# Exploring a minibinder's interface with a TGS domain-containing protein

The target is a TGS domain-containing protein from the PVC group.

Target sequence: MKNSKPSRRTISIPTSDTLLARAFNQSGYLSFLTVGGKENRAWPIRAGTTAWEAAGTIHTDIQKGFIRAEVIGFADLIAAGGETQAKRAGKQRLELKTYVMQDYDVVNFRFNK

Starting minibinder: EPPEEVTLEMSIMLFLLVVKRMNLRGEEVRFQVEGNPKDPERIFVRMPEKMAEKALEVIREIMAQ

Modelled complex:
């Protein structure tokens, strides 16, 4: 058995979490995360943005054809070990266009194209 | 294996703040994440090397203030 490929190094970053919670809301902007492809992405929105409006941040076609937002909280996604596992654990919510986005929602928009 | 990716290991809270800061700077933020099985409040984040460099700049700024 031959060795695996050379591995890339992991950079571990020390933590001080006490400063972080207050900084999240200082700008009046939230971030939501999209899943459903090979990579997750993060998108800025203003606080109070609806799921319908957030879909338009990505692309107007998603907004125009909006069916629903499939939402998982980020902590729930990580604790479950992935989107499939989070769905299995009952952590996915189905939300309509009027849902007010929460900071760091992990979202998969369903739409007609 | 995808070329030129870097793995960072950090707390969930720091990662989310980094994401917000990069968004506010107008940076694209693309990544893959998985939980660290040794510590439930930490994650492994994979991202392209150039994006990781910007994330590290943001982290240095956060840690300085």
């Amino acid at each position: 058995m031959k060795n695996s490929k050379p591995s890339r190094r992991t950079i571990s970053i020390p933590t001080s979490d006490t400063l972080l919670a207050r900084a999240f809301n200082q700008s009046g902007y939230l971030s939501f995360l999209t899943v459903g492809g090979k990579e997750n992405r993060a998108w800025p929105i203003r606080a109070g943005t609806t799921a319908w409006e957030a879909a338009g941040t990505i692309h107007t076609d998603i907004q125009k054809g909006f069916i629903r937002a499939e939402v998982i909280g980020f902590a729930d996604l990580i604790a479950a070990g992935g989107e499939t596992q989070a769905k299995r654990a009952g952590k996915q919510r189905l939300e309509l266009k009027t849902y007010v986005m929460q900071d760091y929602d992990v979202v998969n928009f369903r739409f007609n194209k | 294996e995808p070329p030129e990716e870097v793995t960072l290991e950090m707390s969930i809270m720091l990662f989310l703040l980094v994401v917000k800061r990069m968004n506010l700077r107008g940076e694209e933020v693309r990544f893959q994440v998985e939980g660290n099985p040794k510590d439930p409040e930490r994650i492994f984040v994979r991202m392209p090397e150039k994006m990781a460099e910007k994330a590290l700049e943001v982290i240095r700024e956060i840690m300085a203030q």

All structures and binding outcomes here are predictions from modeled complexes, not measurements.

## Step 1: K20L + V29A

Is K20L + V29A tolerated without loss of affinity?

Result: No, predicted affinity falls sharply. In the starting binder, helix residue K20 forms a salt bridge with target D103, hydrogen-bonds to the Y29 backbone and rests against Y104. Binder V29, in the second strand, pairs with target A42. Leucine cannot make lysine's polar bonds and alanine offers less surface than valine, so either could contribute. The variant has no reliable modeled placement.

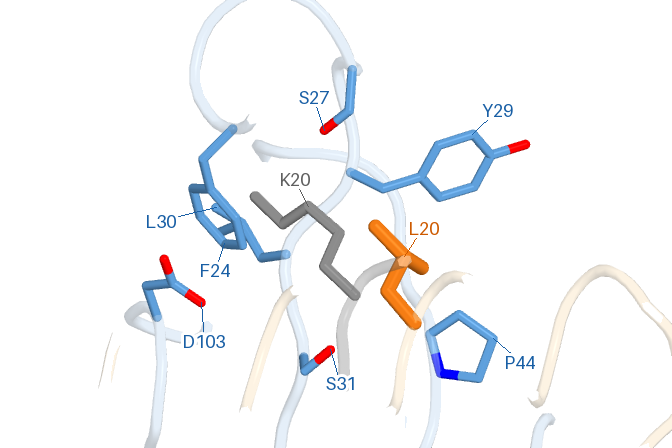
K20L near target Y29 and D103, with the old side chain gray, the new one orange and target residues blue. Each close-up shows one of several predicted models, with close polar atoms joined by dashes; a bond that most other predictions lack is treated as absent in the text.

## Step 2: V6S + F31L

Is binding lower or higher after V6S + F31L?

Result: Lower, by prediction, with no dependable bound structure. Binder V6 only grazes target I11, whereas F31 lies against target L33, N40 and R41 and pairs with the N40 backbone. Leucine may fill that space less well than an aromatic ring, though V6S could share the blame.

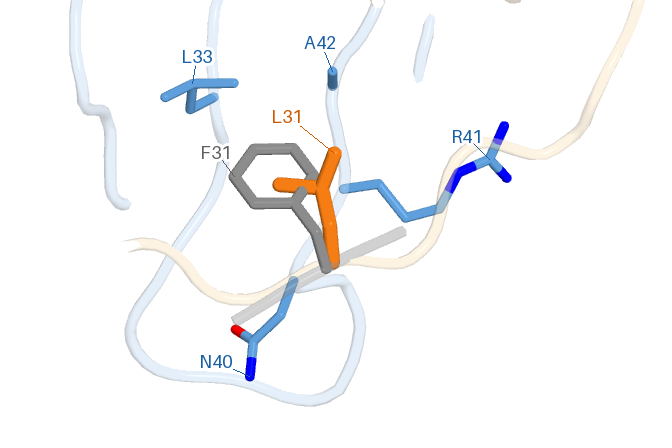
F31L beside target L33, N40 and R41.

## Step 3: F15Q + R30L

Does F15Q + R30L undermine what the parent sequence, the best design so far, does well?

Result: Yes, predicted binding suffers badly, and the docking becomes uncertain. Binder F15 contacts target F74, while R30 lies along target E39 and R41, forming a salt bridge with E39. Giving up an aromatic contact and a charge pair together plausibly explains the drop.

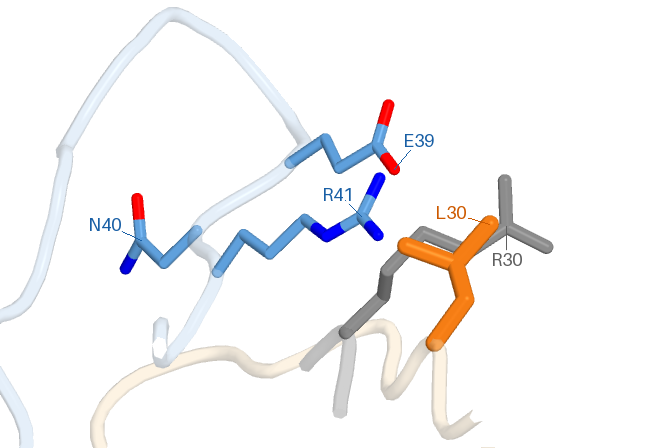
R30L beside target E39, N40 and R41.

## Step 4: L17Q + E28D

Is L17Q + E28D tolerated without loss of affinity?

Result: Yes, and predicted affinity even improves. Binder helix position 17 keeps its contact with target F24 but loses L20. In the binder's loop, E28 has no lasting partner, while the shorter D28 forms a salt bridge with target R41. An unfavorable approach between binder E41 and target D17 also disappears. Better charge matching may explain the gain, although neither substitution is isolated. Both enter the parent sequence.

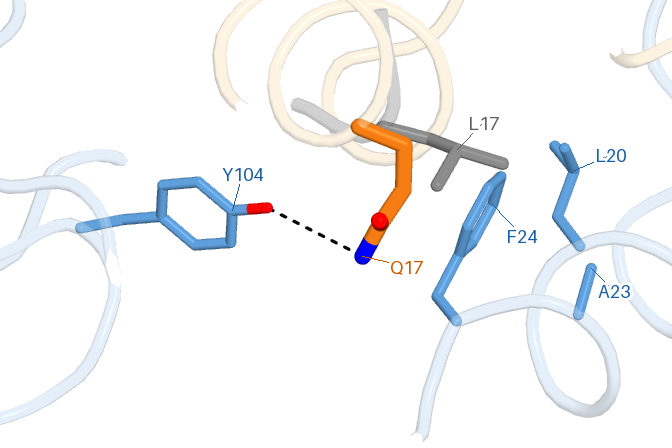
L17Q near target L20, A23 and F24.

## Step 5: K20Y + R30Y

Is binding lower or higher after K20Y + R30Y?

Result: Much lower in the prediction, which finds no trustworthy arrangement. Binder K20 and R30 normally pair with target D103 and E39, respectively. Tyrosine is bulky and uncharged, so it can replace neither salt bridge.

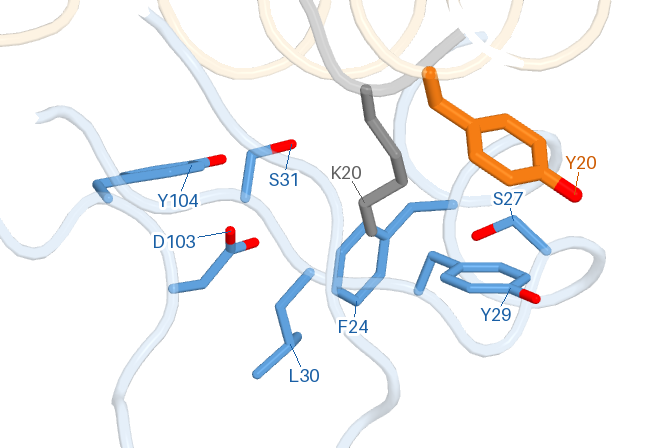
K20Y near target Y29, D103 and Y104.

## Step 6: S11Y + V29M

Does S11Y + V29M undermine the parent sequence's strengths?

Result: Yes, predicted binding weakens greatly. Binder S11 ends the first strand, just brushing target T15 and L20, and V29 sits against target A42. Both replacements are larger and might crowd the interface, but the modeled complex is too uncertain to confirm that.

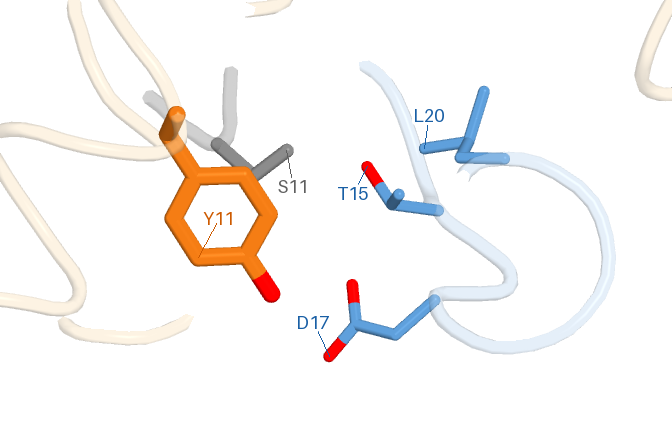
S11Y laid onto the earlier design's pose, near target T15, D17 and L20.

## Step 7: E9D

Is E9D tolerated without loss of affinity?

Result: Yes, computed affinity rises. In the binder's first strand, D9 preserves E9's backbone hydrogen bonds with target I11 and I13, along with its hydrogen bond to S12. Elsewhere, binder V6 and L56 gain contact with target I11. The local contacts don't explain the improvement, though the shorter acid may let this edge settle more snugly. E9D joins the parent sequence.

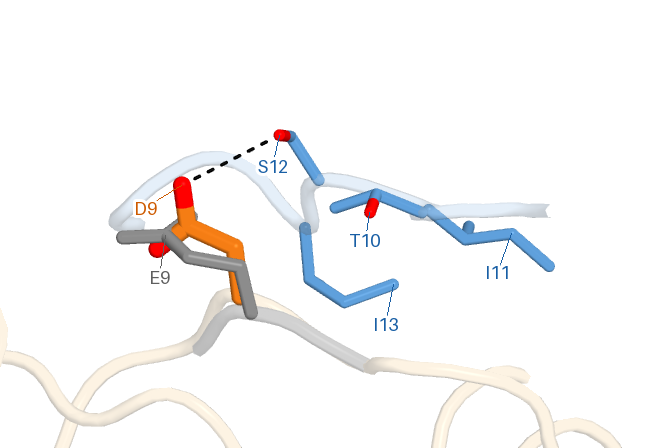
E9D along target I11, S12 and I13.

## Step 8: L8I + D28K

Is binding lower or higher after L8I + D28K?

Result: Predicted binding is far lower. Binder position 8 shifts its contact from target I11 to I13. At position 28, the salt bridge with target R41 gives way to two positive charges side by side, and neighboring V29 loses its packing with target A42. Repulsion is a likely cause, despite some new contacts elsewhere, but L8I may also matter.

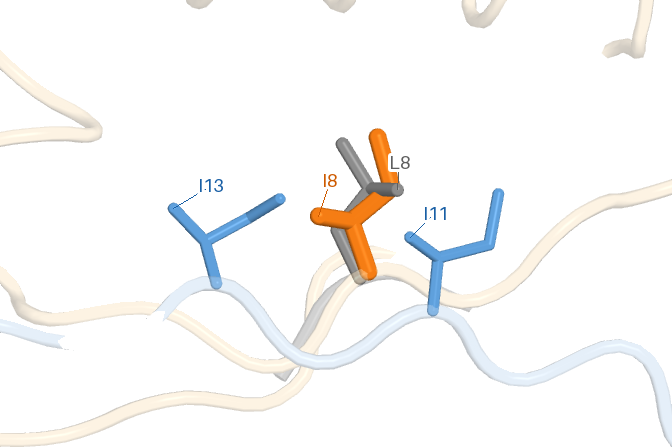
L8I beside target I11 and I13.

## Step 9: L8W + R42V

Does L8W + R42V undermine what the parent sequence does well?

Result: Yes, the predicted loss is large. Binder W8 still touches target I11, but V6 loses that contact and T7 loses both its packing with target T10 and its backbone pairing with I11. In the binder's third strand, R42 hydrogen-bonds to target T15 and the I13 backbone, whereas V42 has no consistent partner. Tryptophan's bulk may pry the first strand away just as valine removes a nearby anchor.

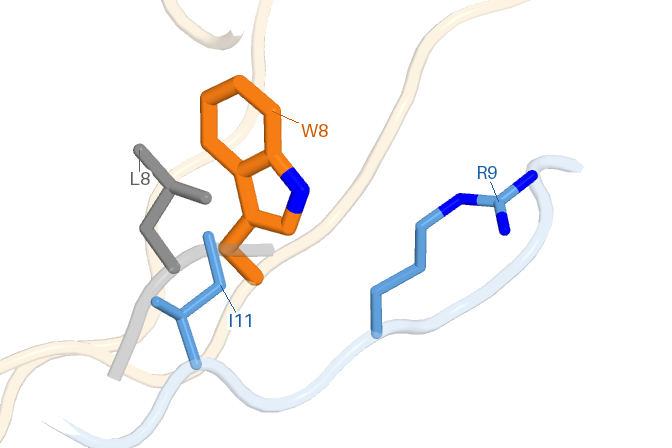
L8W beside target R9 and I11.

## Step 10: K20Y

Is K20Y alone tolerated without loss of affinity?

Result: No, predicted affinity drops steeply and no convincing complex emerges. In the parent sequence, K20 touches target F24 and Y104 while pairing with D103. This substitution is enough by itself to do the damage, suggesting that the site needs a slender, positively charged side chain despite its aromatic neighbors.

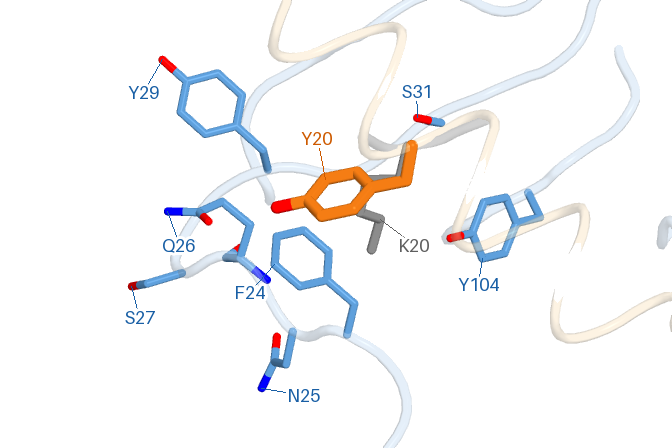
K20Y laid onto the earlier design's pose, near target F24, Y29 and Y104.

## Step 11: D9E + Q17L

Is binding lower or higher after D9E + Q17L?

Result: Lower, according to the model. Both substitutions restore starting residues. Binder E9 makes the same contacts as D9, and position 17 trades target F24 for A23. Binder L56 loses target I11, and E49 loses a salt bridge with target R9. This fits the preference for aspartate in step 7, but leaves glutamine's own contribution unresolved.

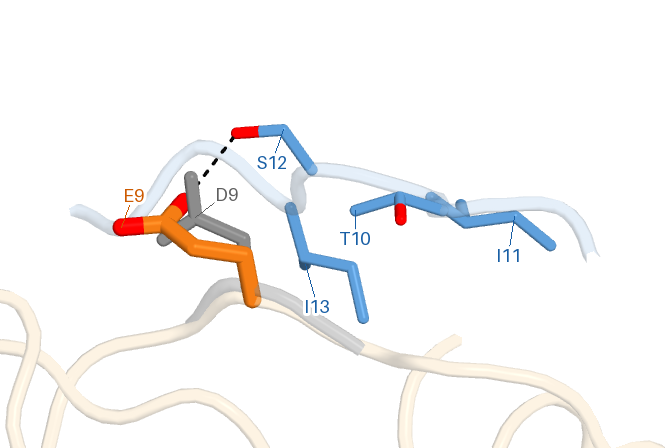
D9E along target I11, S12 and I13.

## Step 12: V6A + V29I

Does V6A + V29I undermine the parent sequence's hold on the target?

Result: Yes, binding is expected to weaken. Binder V6 rests against target I11, while the smaller A6 merely skims R9. Binder I29 retains valine's backbone pairing and packing with target A42. The lost hydrophobic contact at position 6 is the more visible explanation, though isoleucine could carry a cost too.

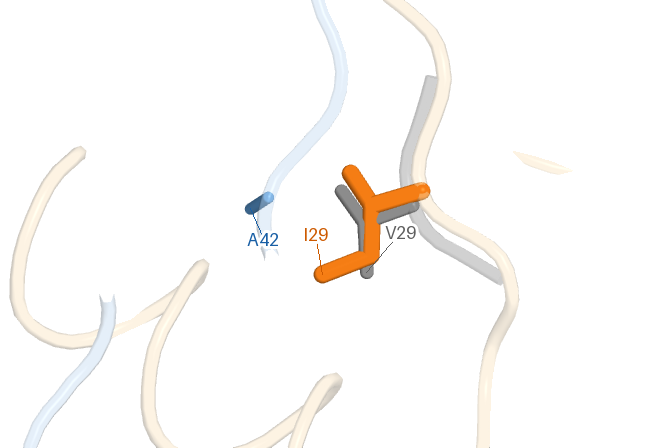
V29I against target A42.

## Step 13: E5L + R30M

Is E5L + R30M tolerated without loss of affinity?

Result: No, predicted affinity declines. Binder E5 has only glancing contact with target S7 and R8, and L5 has no steady partner. Binder M30 still lies along target E39 and R41 but cannot form the salt bridge. Together with the leucine and tyrosine variants, this suggests that charge matters at position 30, although each comes with a second substitution.

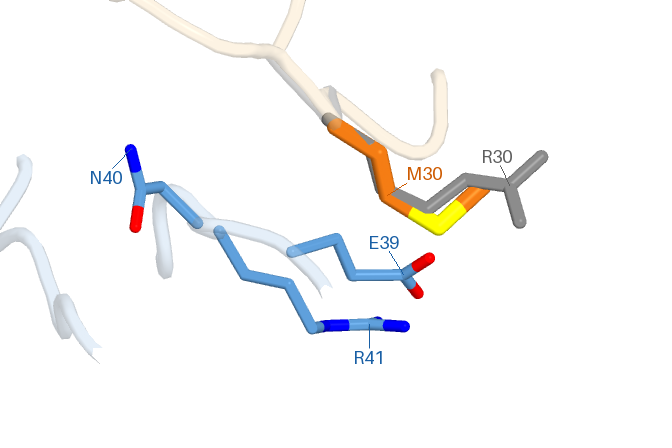
R30M beside target E39, N40 and R41.

## Step 14: L14I + K20F

Is binding lower or higher after L14I + K20F?

Result: Far lower by prediction, with the binder's placement unresolved. Binder L14 touches target I13, and isoleucine's branching near the backbone may suit that helix less well. Phenylalanine at binder position 20, like leucine and tyrosine, removes the charge that pairs with target D103, which probably accounts for much of the loss.

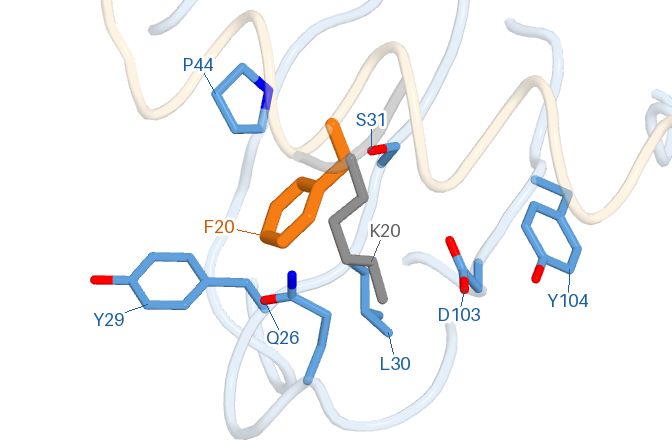
K20F near target Y29, D103 and Y104.

## Step 15: F31E + I59F

Does F31E + I59F undermine the parent sequence's strengths?

Result: Yes, modeled binding deteriorates severely and the docking is unreliable. F31E replaces the binder ring lying against target L33, N40 and R41 with an acid, which may be costly to bury. I59F enlarges a residue in the binder's second helix that meets target I13. Either could disrupt packing.

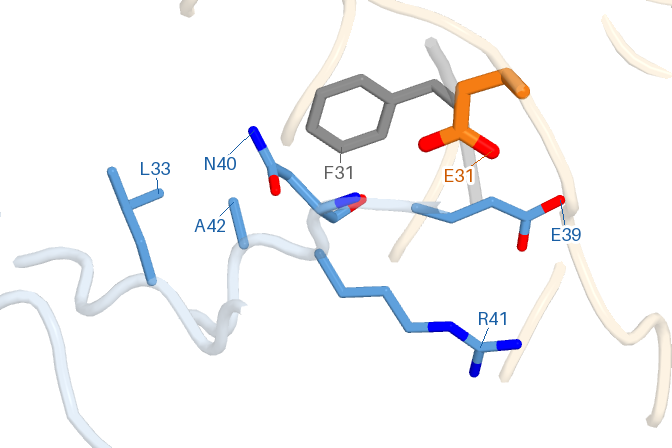
F31E beside target L33, N40 and R41.

## Step 16: E4P + N23L

Is E4P + N23L tolerated without loss of affinity?

Result: Yes, predicted affinity improves. Binder loop position 4 makes no sustained target contact as either residue. In the first helix, L23 gives up asparagine's hydrogen bonds to target S31 and the A42 backbone but stays against A42, W43 and P44. Binder K20 regains its hydrogen bond to the target Y29 backbone, while F15 and I43 lose contact with target F74. Leucine may better suit its largely nonpolar surroundings, and proline may stiffen the loop, so credit cannot be divided. Both are kept.

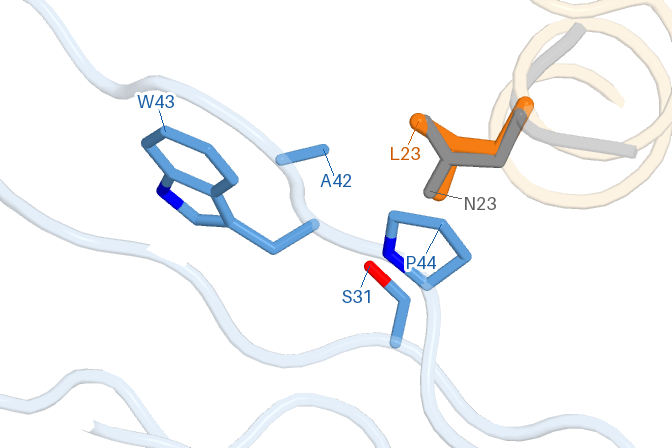
N23L beside target S31, A42, W43 and P44.

## The final design

The best design combines E4P + E9D + L17Q + N23L + E28D. It is predicted to bind far better than the start, with a confidently modeled interface.

Final sequence: EPPPEVTLDMSIMLFLQVVKRMLLRGEDVRFQVEGNPKDPERIFVRMPEKMAEKALEVIREIMAQ

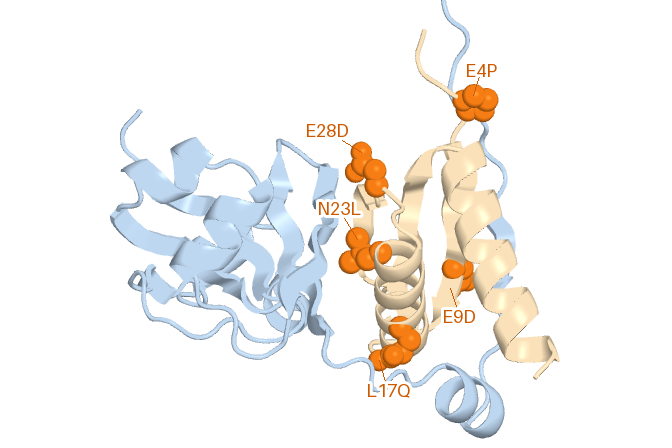
The final complex, with the target pale blue, the binder pale orange and side chains that differ from the start as orange spheres.

## What this target wants from a binder

The predictions favor backbone pairing along two target strands. Binder T7 and D9 pair with the stretch from target R9 to I13, and binder V29 and F31 pair with target A42 and N40. Aspartate beats glutamate at binder position 9, the only improvement traced to a single substitution.

They also favor matched charges: binder K20 with target D103, R30 with E39, and D28 with R41. The evidence is strongest for K20. Binder R42 adds hydrogen bonds around target I13 and T15.

Hydrophobic side chains complete the modeled interface. Binder V6, L8 and L56 cover target I11, M10 and I59 meet I13, and I12, L16 and V33 meet F74. The best design also places an aromatic F31 against target L33, a nonpolar L23 against W43 and P44, and a polar Q17 near F24.

The predictions argue against uncharged replacements at binder positions 20 and 30 and a positive charge at 28. Variants that shrink V6, enlarge L8 or S11, or replace F15, V29, F31 or R42 also fare worse, though those warnings all rest on paired substitutions.